Interviewer: The target is an antitoxin from Enterobacterales.

Target sequence: MTIMKTKYIVIIQRAWRNDSGIGIIYSSDQIGFDKRDKAIAHGFKLGEGDDFNIGVLVNDRLVSIDWMNKPVDTEPHVLREAEEQLCLI

Starting nanobody, numbered sequentially along the chain: EVQLVESGGGLVQPGGSLRLSCAASGGSSSFDIWGWFRQAPGKEREFVAAILVLGGTTAYADSVKGRFTISADNSKNTAYLQMNSLKPEDTAVYYCAKLSGSRGTDWGQGTLVTVSS

Computed backbone of the complex, before any changes:
């Protein structure tokens, strides 16, 4: 029997641009919360960047990137990219 | 020096309405994000609503969706929470927060809403 473990992290997205190109850098303090509302409050408390998102992890895998409680990205290749940058895998 | 002042709390009967205001001192930006949170006695602070001033994108907790409306007036550096069809479960201290990229986040000191017959 598999127990589903959901936790929430704060994700900061920052744009970068240089002579080689442009892109997005994902960062997180990786503090996991058992409730979405705690993660949202933590994002406001951190006050880093211009905005933040909530990473939804199920069994340690990123399954959604949400603004507050609204999913903004669930595409596998985007989630995989974020996981690699955040060193979740 | 940047202060958020909530107002509009009070005692109201179930089914009633209140409008909360949160006025910030200092500058405003279209990139500001406002949030409302609430905390009932003995409970954890919970998310209520958020708005991104640019574009007006909103998010609401499921428990208030359809009853509460967040808005912002950037020219007044003020956010509002219109609360309709109030229930006893909405009783809490309500806090506003404002995230400004260059300044981080500011929090209000809270305003009490009591819904009781």
């Amino acid at each position: 029997m598999t127990i589903m473990k959901t936790k929430y992290i704060v994700i900061i997205q920052r744009a970068w641009r240089n002579d080689s190109g442009i892109g997005i850098i994902y960062s997180s303090d990786q503090i996991g919360f058992d409730k979405r509302d705690k993660a949202i409050a933590h994002g406001f408390k951190l006050g880093e960047g211009d905005d933040f998102n909530i990473g939804v992890l199920v069994n340690d895998r990123l399954v959604s990137i949400d603004w507050m409680n609204k999913p903004v990205d669930t595409e596998p290749h985007v989630l995989r990219e974020a996981e690699e940058q955040l060193c979740l895998i | 020096e940047v202060q958020l002042v909530e107002s509009g709390g009070g005692l109201v009967q179930p089914g009633g309405s209140l409008r909360l205001s949160c006025a910030a001192s200092g500058g405003s930006s279209s990139f500001d994000i406002w949030g409302w949170f609430r905390q009932a006695p003995g409970k954890e602070r919970e998310f209520v609503a958020a708005i991104l001033v640019l574009g007006g994108t909103t998010a609401y907790a499921d428990s208030v969706k359809g009853r509460f409306t967040i808005s912002a007036d950037n020219s007044k550096n003020t956010a509002y929470l219109q609360m309709n069809s109030l229930k006893p479960e909405d009783t809490a201290v309500y806090y506003c927060a404002k995230l400004s990229g260059s300044r981080g986040t500011d929090w209000g000191q809270g305003t009490l809403v009591t819904v009781s017959s």

Designer: All structures and binding effects here are computed predictions, not measurements.

Interviewer: What does L99N do in the binder's CDR3?

Designer: Predicted binding is much weaker. Leu99 rests against the target's Phe44, Gly47 and Phe52, and with asparagine no reliable pose emerges. A polar amide probably suits this aromatic patch poorly.

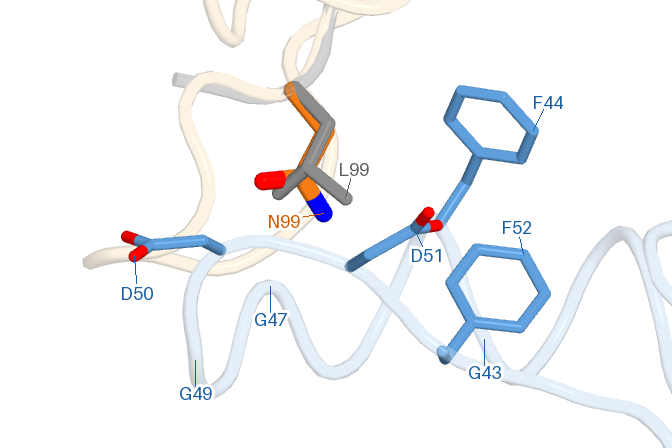
L99N overlaid on the parent pose, with the old side chain gray, the new one orange and target residues, including Phe44 and Phe52, blue. Dashes in these pictures mark polar contacts in a single prediction; the text goes by what most predictions agree on, which may be fewer bonds.

Interviewer: And S100R, next door?

Designer: It is a poorer predicted binder. Neither serine nor arginine keeps a steady hold on the target, so the contacts do not explain the loss.

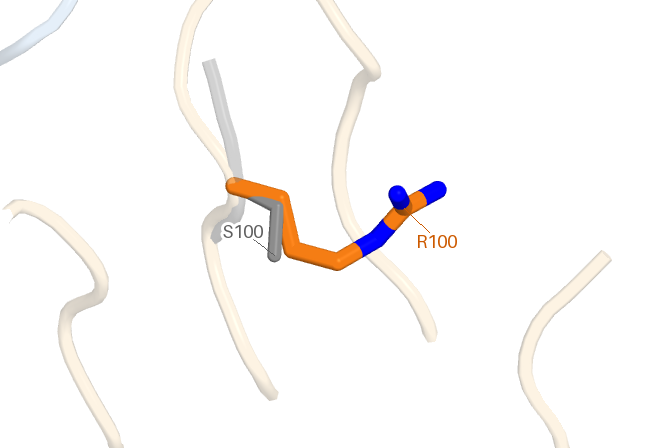
S100R, with no target residue near enough to draw.

Interviewer: What about G35S in CDR1?

Designer: It is predicted to be tolerated. Glycine only grazes the target's Phe44, while serine settles against it. The extra contact brings no clear benefit, so the parent sequence keeps glycine.

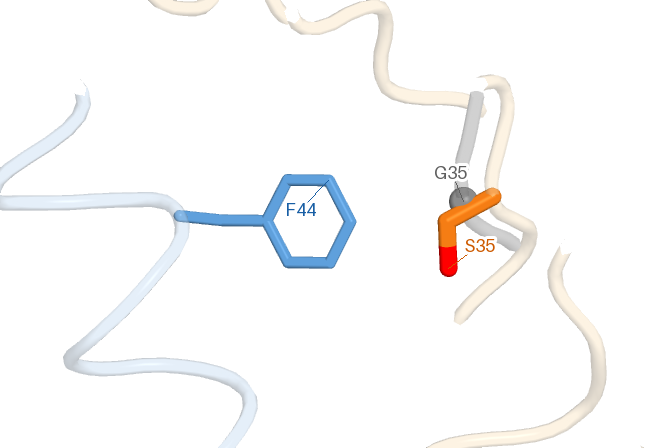
G35S beside target Phe44.

Interviewer: How does T57S fare in CDR2?

Designer: Predicted affinity is about the same. Threonine lies against the target's Trp67, and serine, a methyl group smaller, hardly reaches it. That methyl seems dispensable, though Thr57 stays.

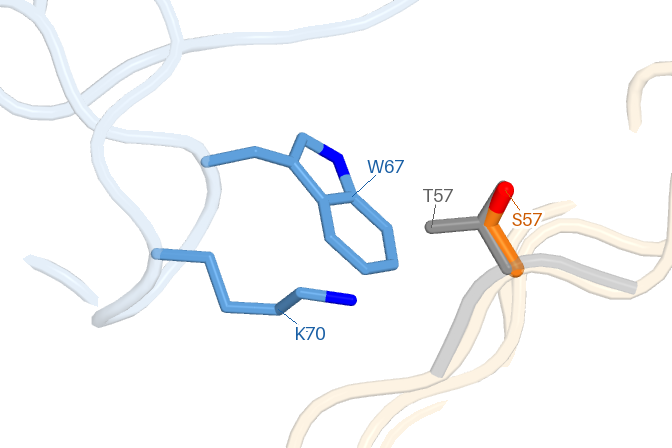
T57S with target Trp67 and Lys70.

Interviewer: What happens with I33L/R103G/T105N, across CDR1 and CDR3?

Designer: Predicted affinity decreases sharply. In the parent sequence, Ile33 touches the target's Phe44 and Asp51, Thr105 leans on Phe44 and hydrogen-bonds to its backbone, and Arg103 has no stable partner. The variant cannot be placed with confidence, and no single replacement can be blamed.

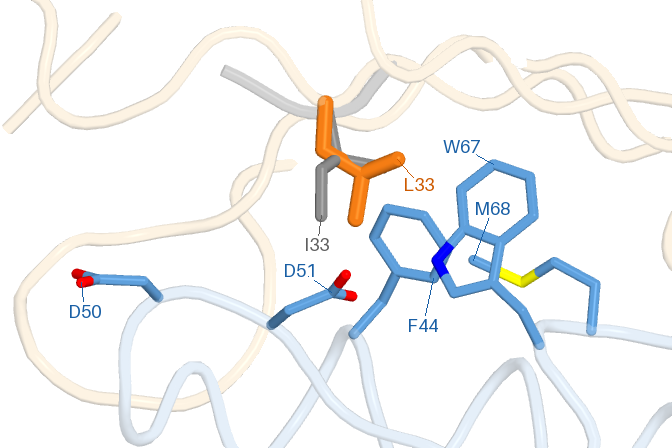
I33L overlaid on the parent pose, near target Phe44, Asp51 and Met68.

Interviewer: And I51E in CDR2?

Designer: That is predicted to be damaging. Both side chains merely brush the target's Trp67, so the contacts offer no explanation. A charge may disturb the nanobody's own packing here.

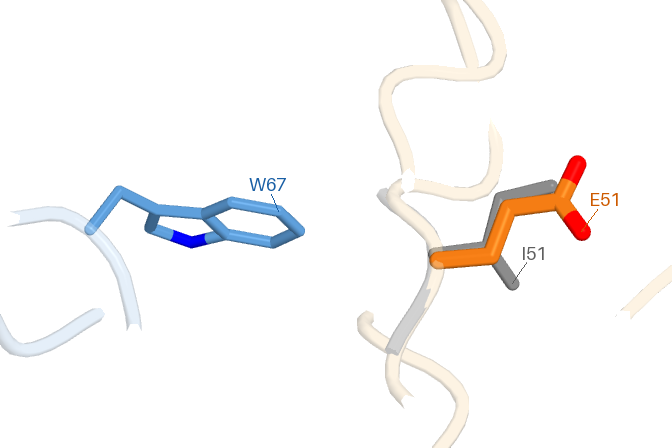
I51E near target Trp67.

Interviewer: What about A50T/T57R/L99G, in CDR2 and CDR3?

Designer: Predicted binding is weaker, and the pose changes. Ala50 originally meets the target's Met68, Thr57 its Trp67, and Leu99 its aromatic patch. Now Arg57 forms a salt bridge with target Asp51, while Thr50 and Gly99 skim the area around target Ile22. The new charge pair apparently cannot make up for the lost hydrophobic packing.

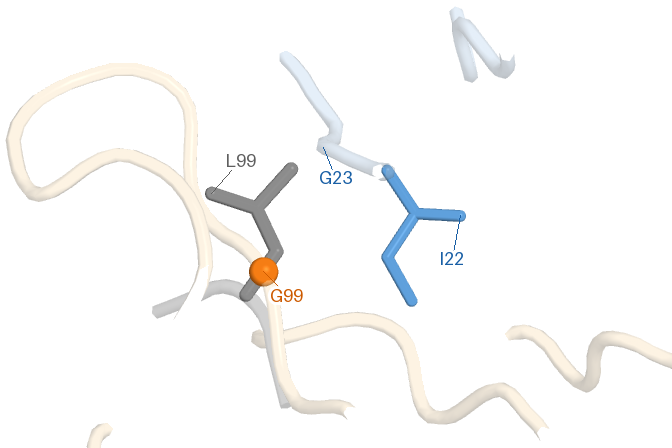
L99G near target Ile22 and Gly23, with the parent overlaid on the variant's pose.

Interviewer: What does A97E do in CDR3?

Designer: It gives a far poorer predicted binder, with no dependable pose. Ala97 sits against the target's Phe44, where glutamate would probably crowd the ring and bury a charge.

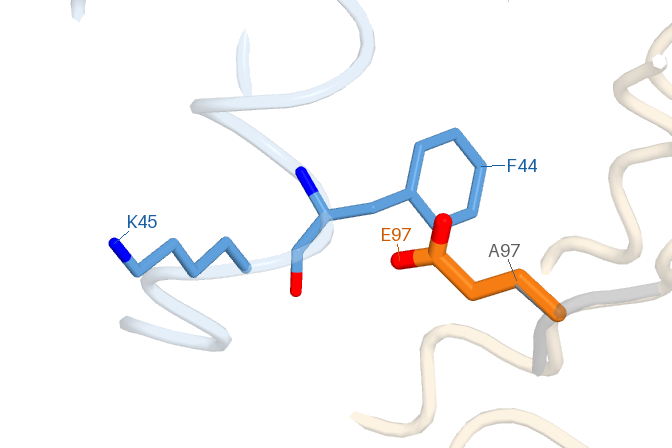
A97E overlaid on the parent pose, with target Phe44 and Lys45.

Interviewer: And T57G/T58L/T105W?

Designer: This variant is predicted to be highly damaging. The three threonines respectively touch the target's Trp67, make a backbone hydrogen bond to its Lys70, and engage its Phe44. No convincing pose remains. Tryptophan may be too bulky, or glycine may loosen CDR2, but their effects cannot be separated.

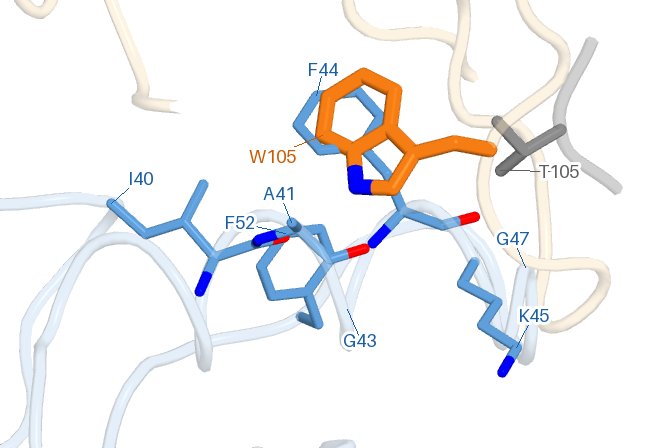
T105W overlaid on the parent pose, near target Phe44 and Lys45.

Interviewer: What about I33L alone?

Designer: Predicted affinity increases, and this becomes the parent sequence. Leucine keeps the target's Phe44 and Asp51 and also reaches Phe52 and Met68. Branching farther from the backbone seems to fit this hydrophobic surface better. The binder's Phe31 gains target Asp50, and Leu99 gains Asp50 and Asp51, while Thr105 and Trp107 lose their hold on Phe44. The earlier loss with I33L/R103G/T105N therefore probably involves one or both of the other replacements.

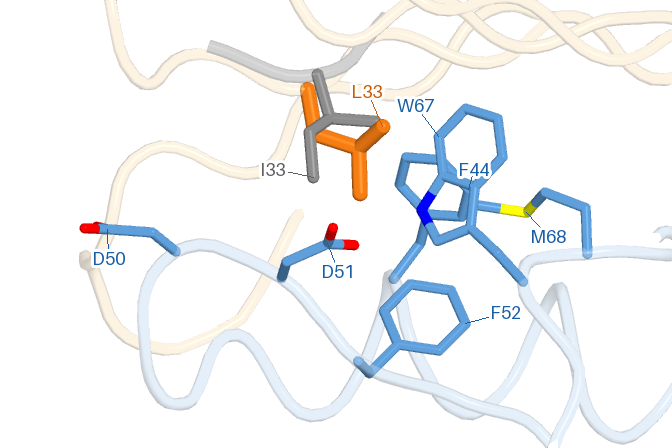
I33L among target Phe44, Asp51, Phe52 and Met68.

Interviewer: How does L99S/S102R/T105L in CDR3 compare with that?

Designer: Predicted binding is far weaker, in a different pose. Ser99 trades leucine's packing, including that on target Phe52, for a hydrogen bond to target Asp50. Arg102 loses serine's faint contacts, and Leu105 lies against the target's Gly49 and Asp50 instead of near Phe44 and Lys45. This fits a need for hydrophobic bulk at position 99, without isolating it.

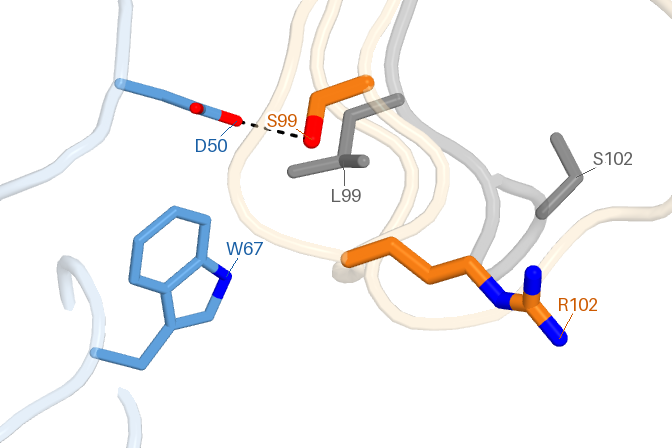
L99S and S102R with target Asp50 and Trp67, the parent overlaid on the variant's pose.

Interviewer: And L52I/A97V/R103P, across CDR2 and CDR3?

Designer: The combination is predicted to be advantageous and becomes the parent sequence. Ile52 rests on the target's Trp67, which leucine only grazes. Val97 keeps alanine's contact with target Phe44 while offering more nonpolar surface, and Pro103, like arginine, just brushes target Gly47. The target's Lys45 gains a backbone hydrogen bond with binder Gly104 and packing from Trp107. This variant alone cannot show which replacement helps.

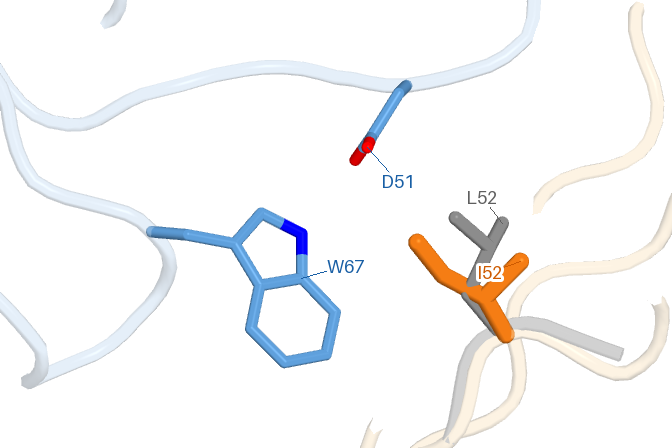
L52I with target Asp51 and Trp67.

Interviewer: What does reversing one of them, I52L, do?

Designer: Predicted binding is essentially unchanged, and Ile52 stays. Leucine now also lies against target Trp67, as does binder Leu33, while the two new Lys45 contacts disappear at no evident cost. The preceding gain thus probably comes from A97V, R103P or both.

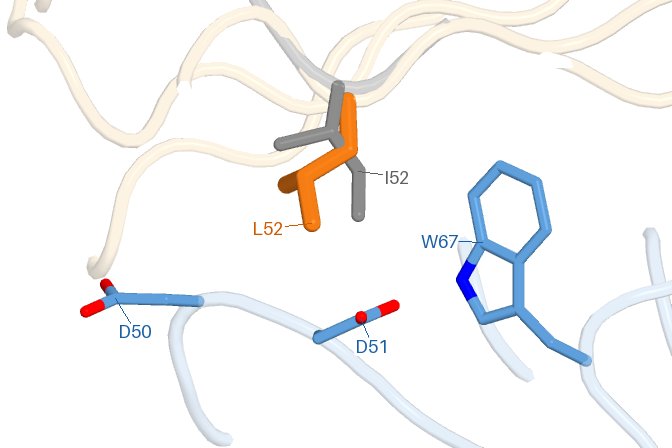
I52L with target Asp50, Asp51 and Trp67.

Interviewer: What about L33F/G101Q/T105Q?

Designer: Predicted affinity decreases greatly, leaving no trustworthy pose. Leu33 nestles among the target's Phe44, Phe52 and Met68, Gly101 skims its Gly47 and Gly49, and Thr105 makes a backbone hydrogen bond to its Lys45. All three replacements add bulk, so crowding is plausible.

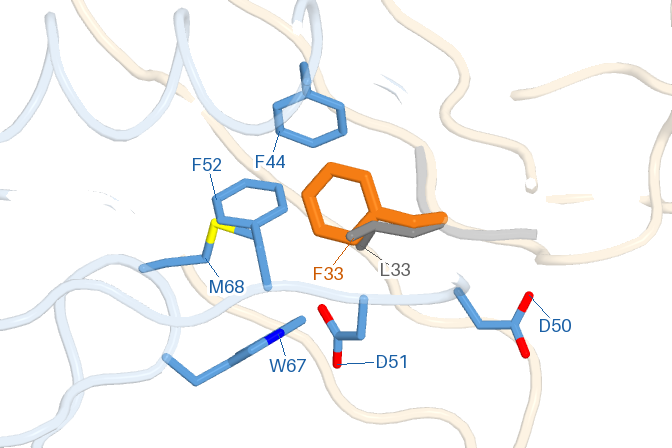
L33F overlaid on the parent pose, among target Phe44, Phe52 and Met68.

Interviewer: And I52W/L99R/D106F?

Designer: It is a much poorer predicted binder, and its placement is uncertain. In the parent sequence, Ile52 meets target Trp67, Leu99 meets target Phe44 and Phe52, and Asp106 lightly touches target Lys45. Arginine would bring charge to the aromatic patch, although either new ring could also interfere.

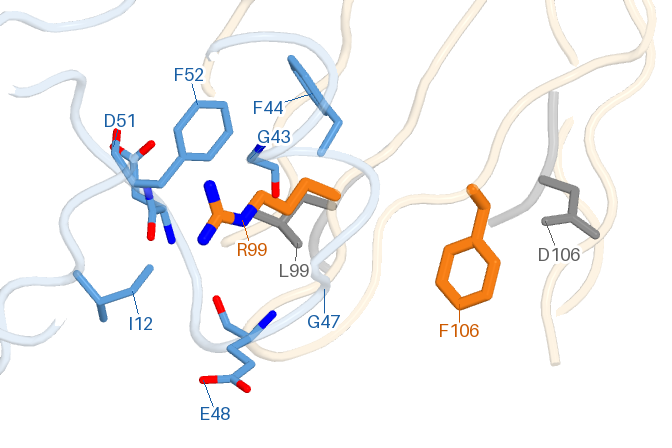
L99R and D106F overlaid on the parent pose, with target Phe44, Gly47 and Phe52.

Interviewer: How does T58I fare in CDR2?

Designer: It is predicted to be tolerated, but is not carried forward. The hydrogen bond to target Lys70 survives, presumably because it uses the binder's backbone. Thr105 loses its bond to target Lys45 with little apparent effect.

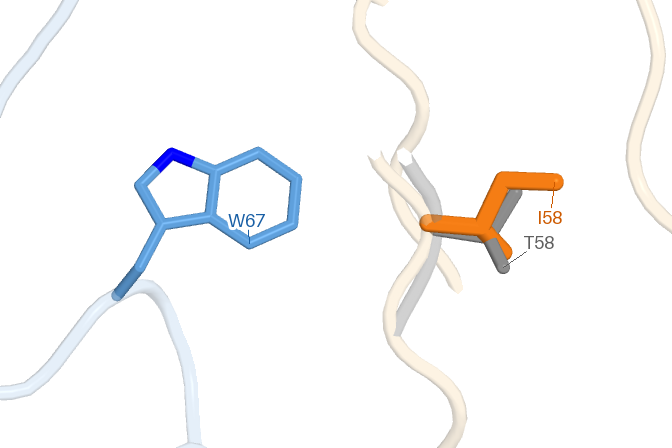
T58I near target Trp67.

Interviewer: What happens with F31K/L33W/G104D, in CDR1 and CDR3?

Designer: Predicted binding is much weaker, and the nanobody sits differently. Lys31 loses phenylalanine's contact with target Asp50. Trp33 touches the target's Phe44 and Gly49 but misses Phe52 and Met68. Asp104 gives up the backbone bond to target Lys45 and only grazes Lys38. An oversized residue at 33 may contribute, but the three effects are entangled.

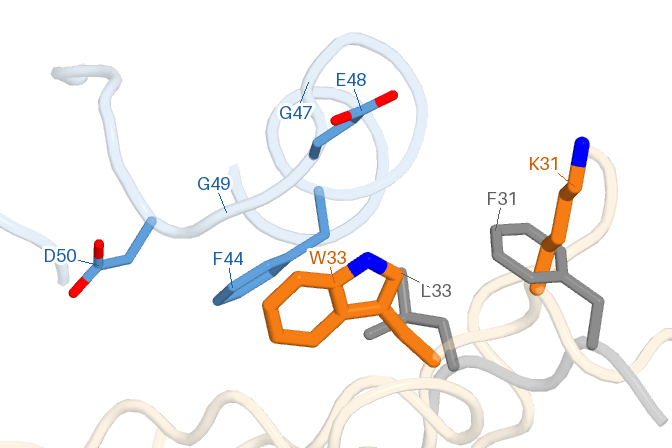
L33W and F31K with target Phe44, Gly49 and Asp50, the parent overlaid on the variant's pose.

Interviewer: Which design is best overall?

Designer: The one carrying I33L/L52I/A97V/R103P. Its predicted binding is far stronger than the starting design's, and its interface is modelled with confidence.

Final sequence: EVQLVESGGGLVQPGGSLRLSCAASGGSSSFDLWGWFRQAPGKEREFVAAIIVLGGTTAYADSVKGRFTISADNSKNTAYLQMNSLKPEDTAVYYCVKLSGSPGTDWGQGTLVTVSS

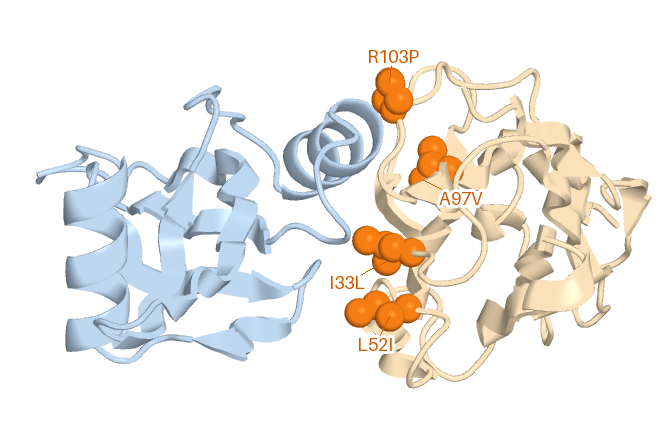
The final complex, with the target pale blue, the binder pale orange and side chains that differ from the start as orange spheres.

Interviewer: What does this target want from a binder?

Designer: The predictions favor moderately sized aliphatic side chains around the target's Phe44, Phe52 and Met68: leucine at binder positions 33 and 99, and valine or alanine at 97. Leu33 has the clearest evidence of a gain, while Val97 and Pro103 are supported only together.

Around that core, the binder's framework Phe37 and Phe47 cover the target helix near Ile40, Ala50 and Ala59 meet target Met68, and Glu44 pairs with target Lys38, though none is varied alone. Binder positions 58 and 60 add backbone hydrogen bonds. The edge near target Trp67 is more forgiving, accepting leucine or isoleucine at binder position 52, threonine or serine at 57, and threonine or isoleucine at 58.

The predictions disfavor polar residues at binder position 99, glutamate at 51 or 97, and arginine at 100. Aromatic rings at 33 and replacements of Thr105 also look risky, although they appear only in combinations.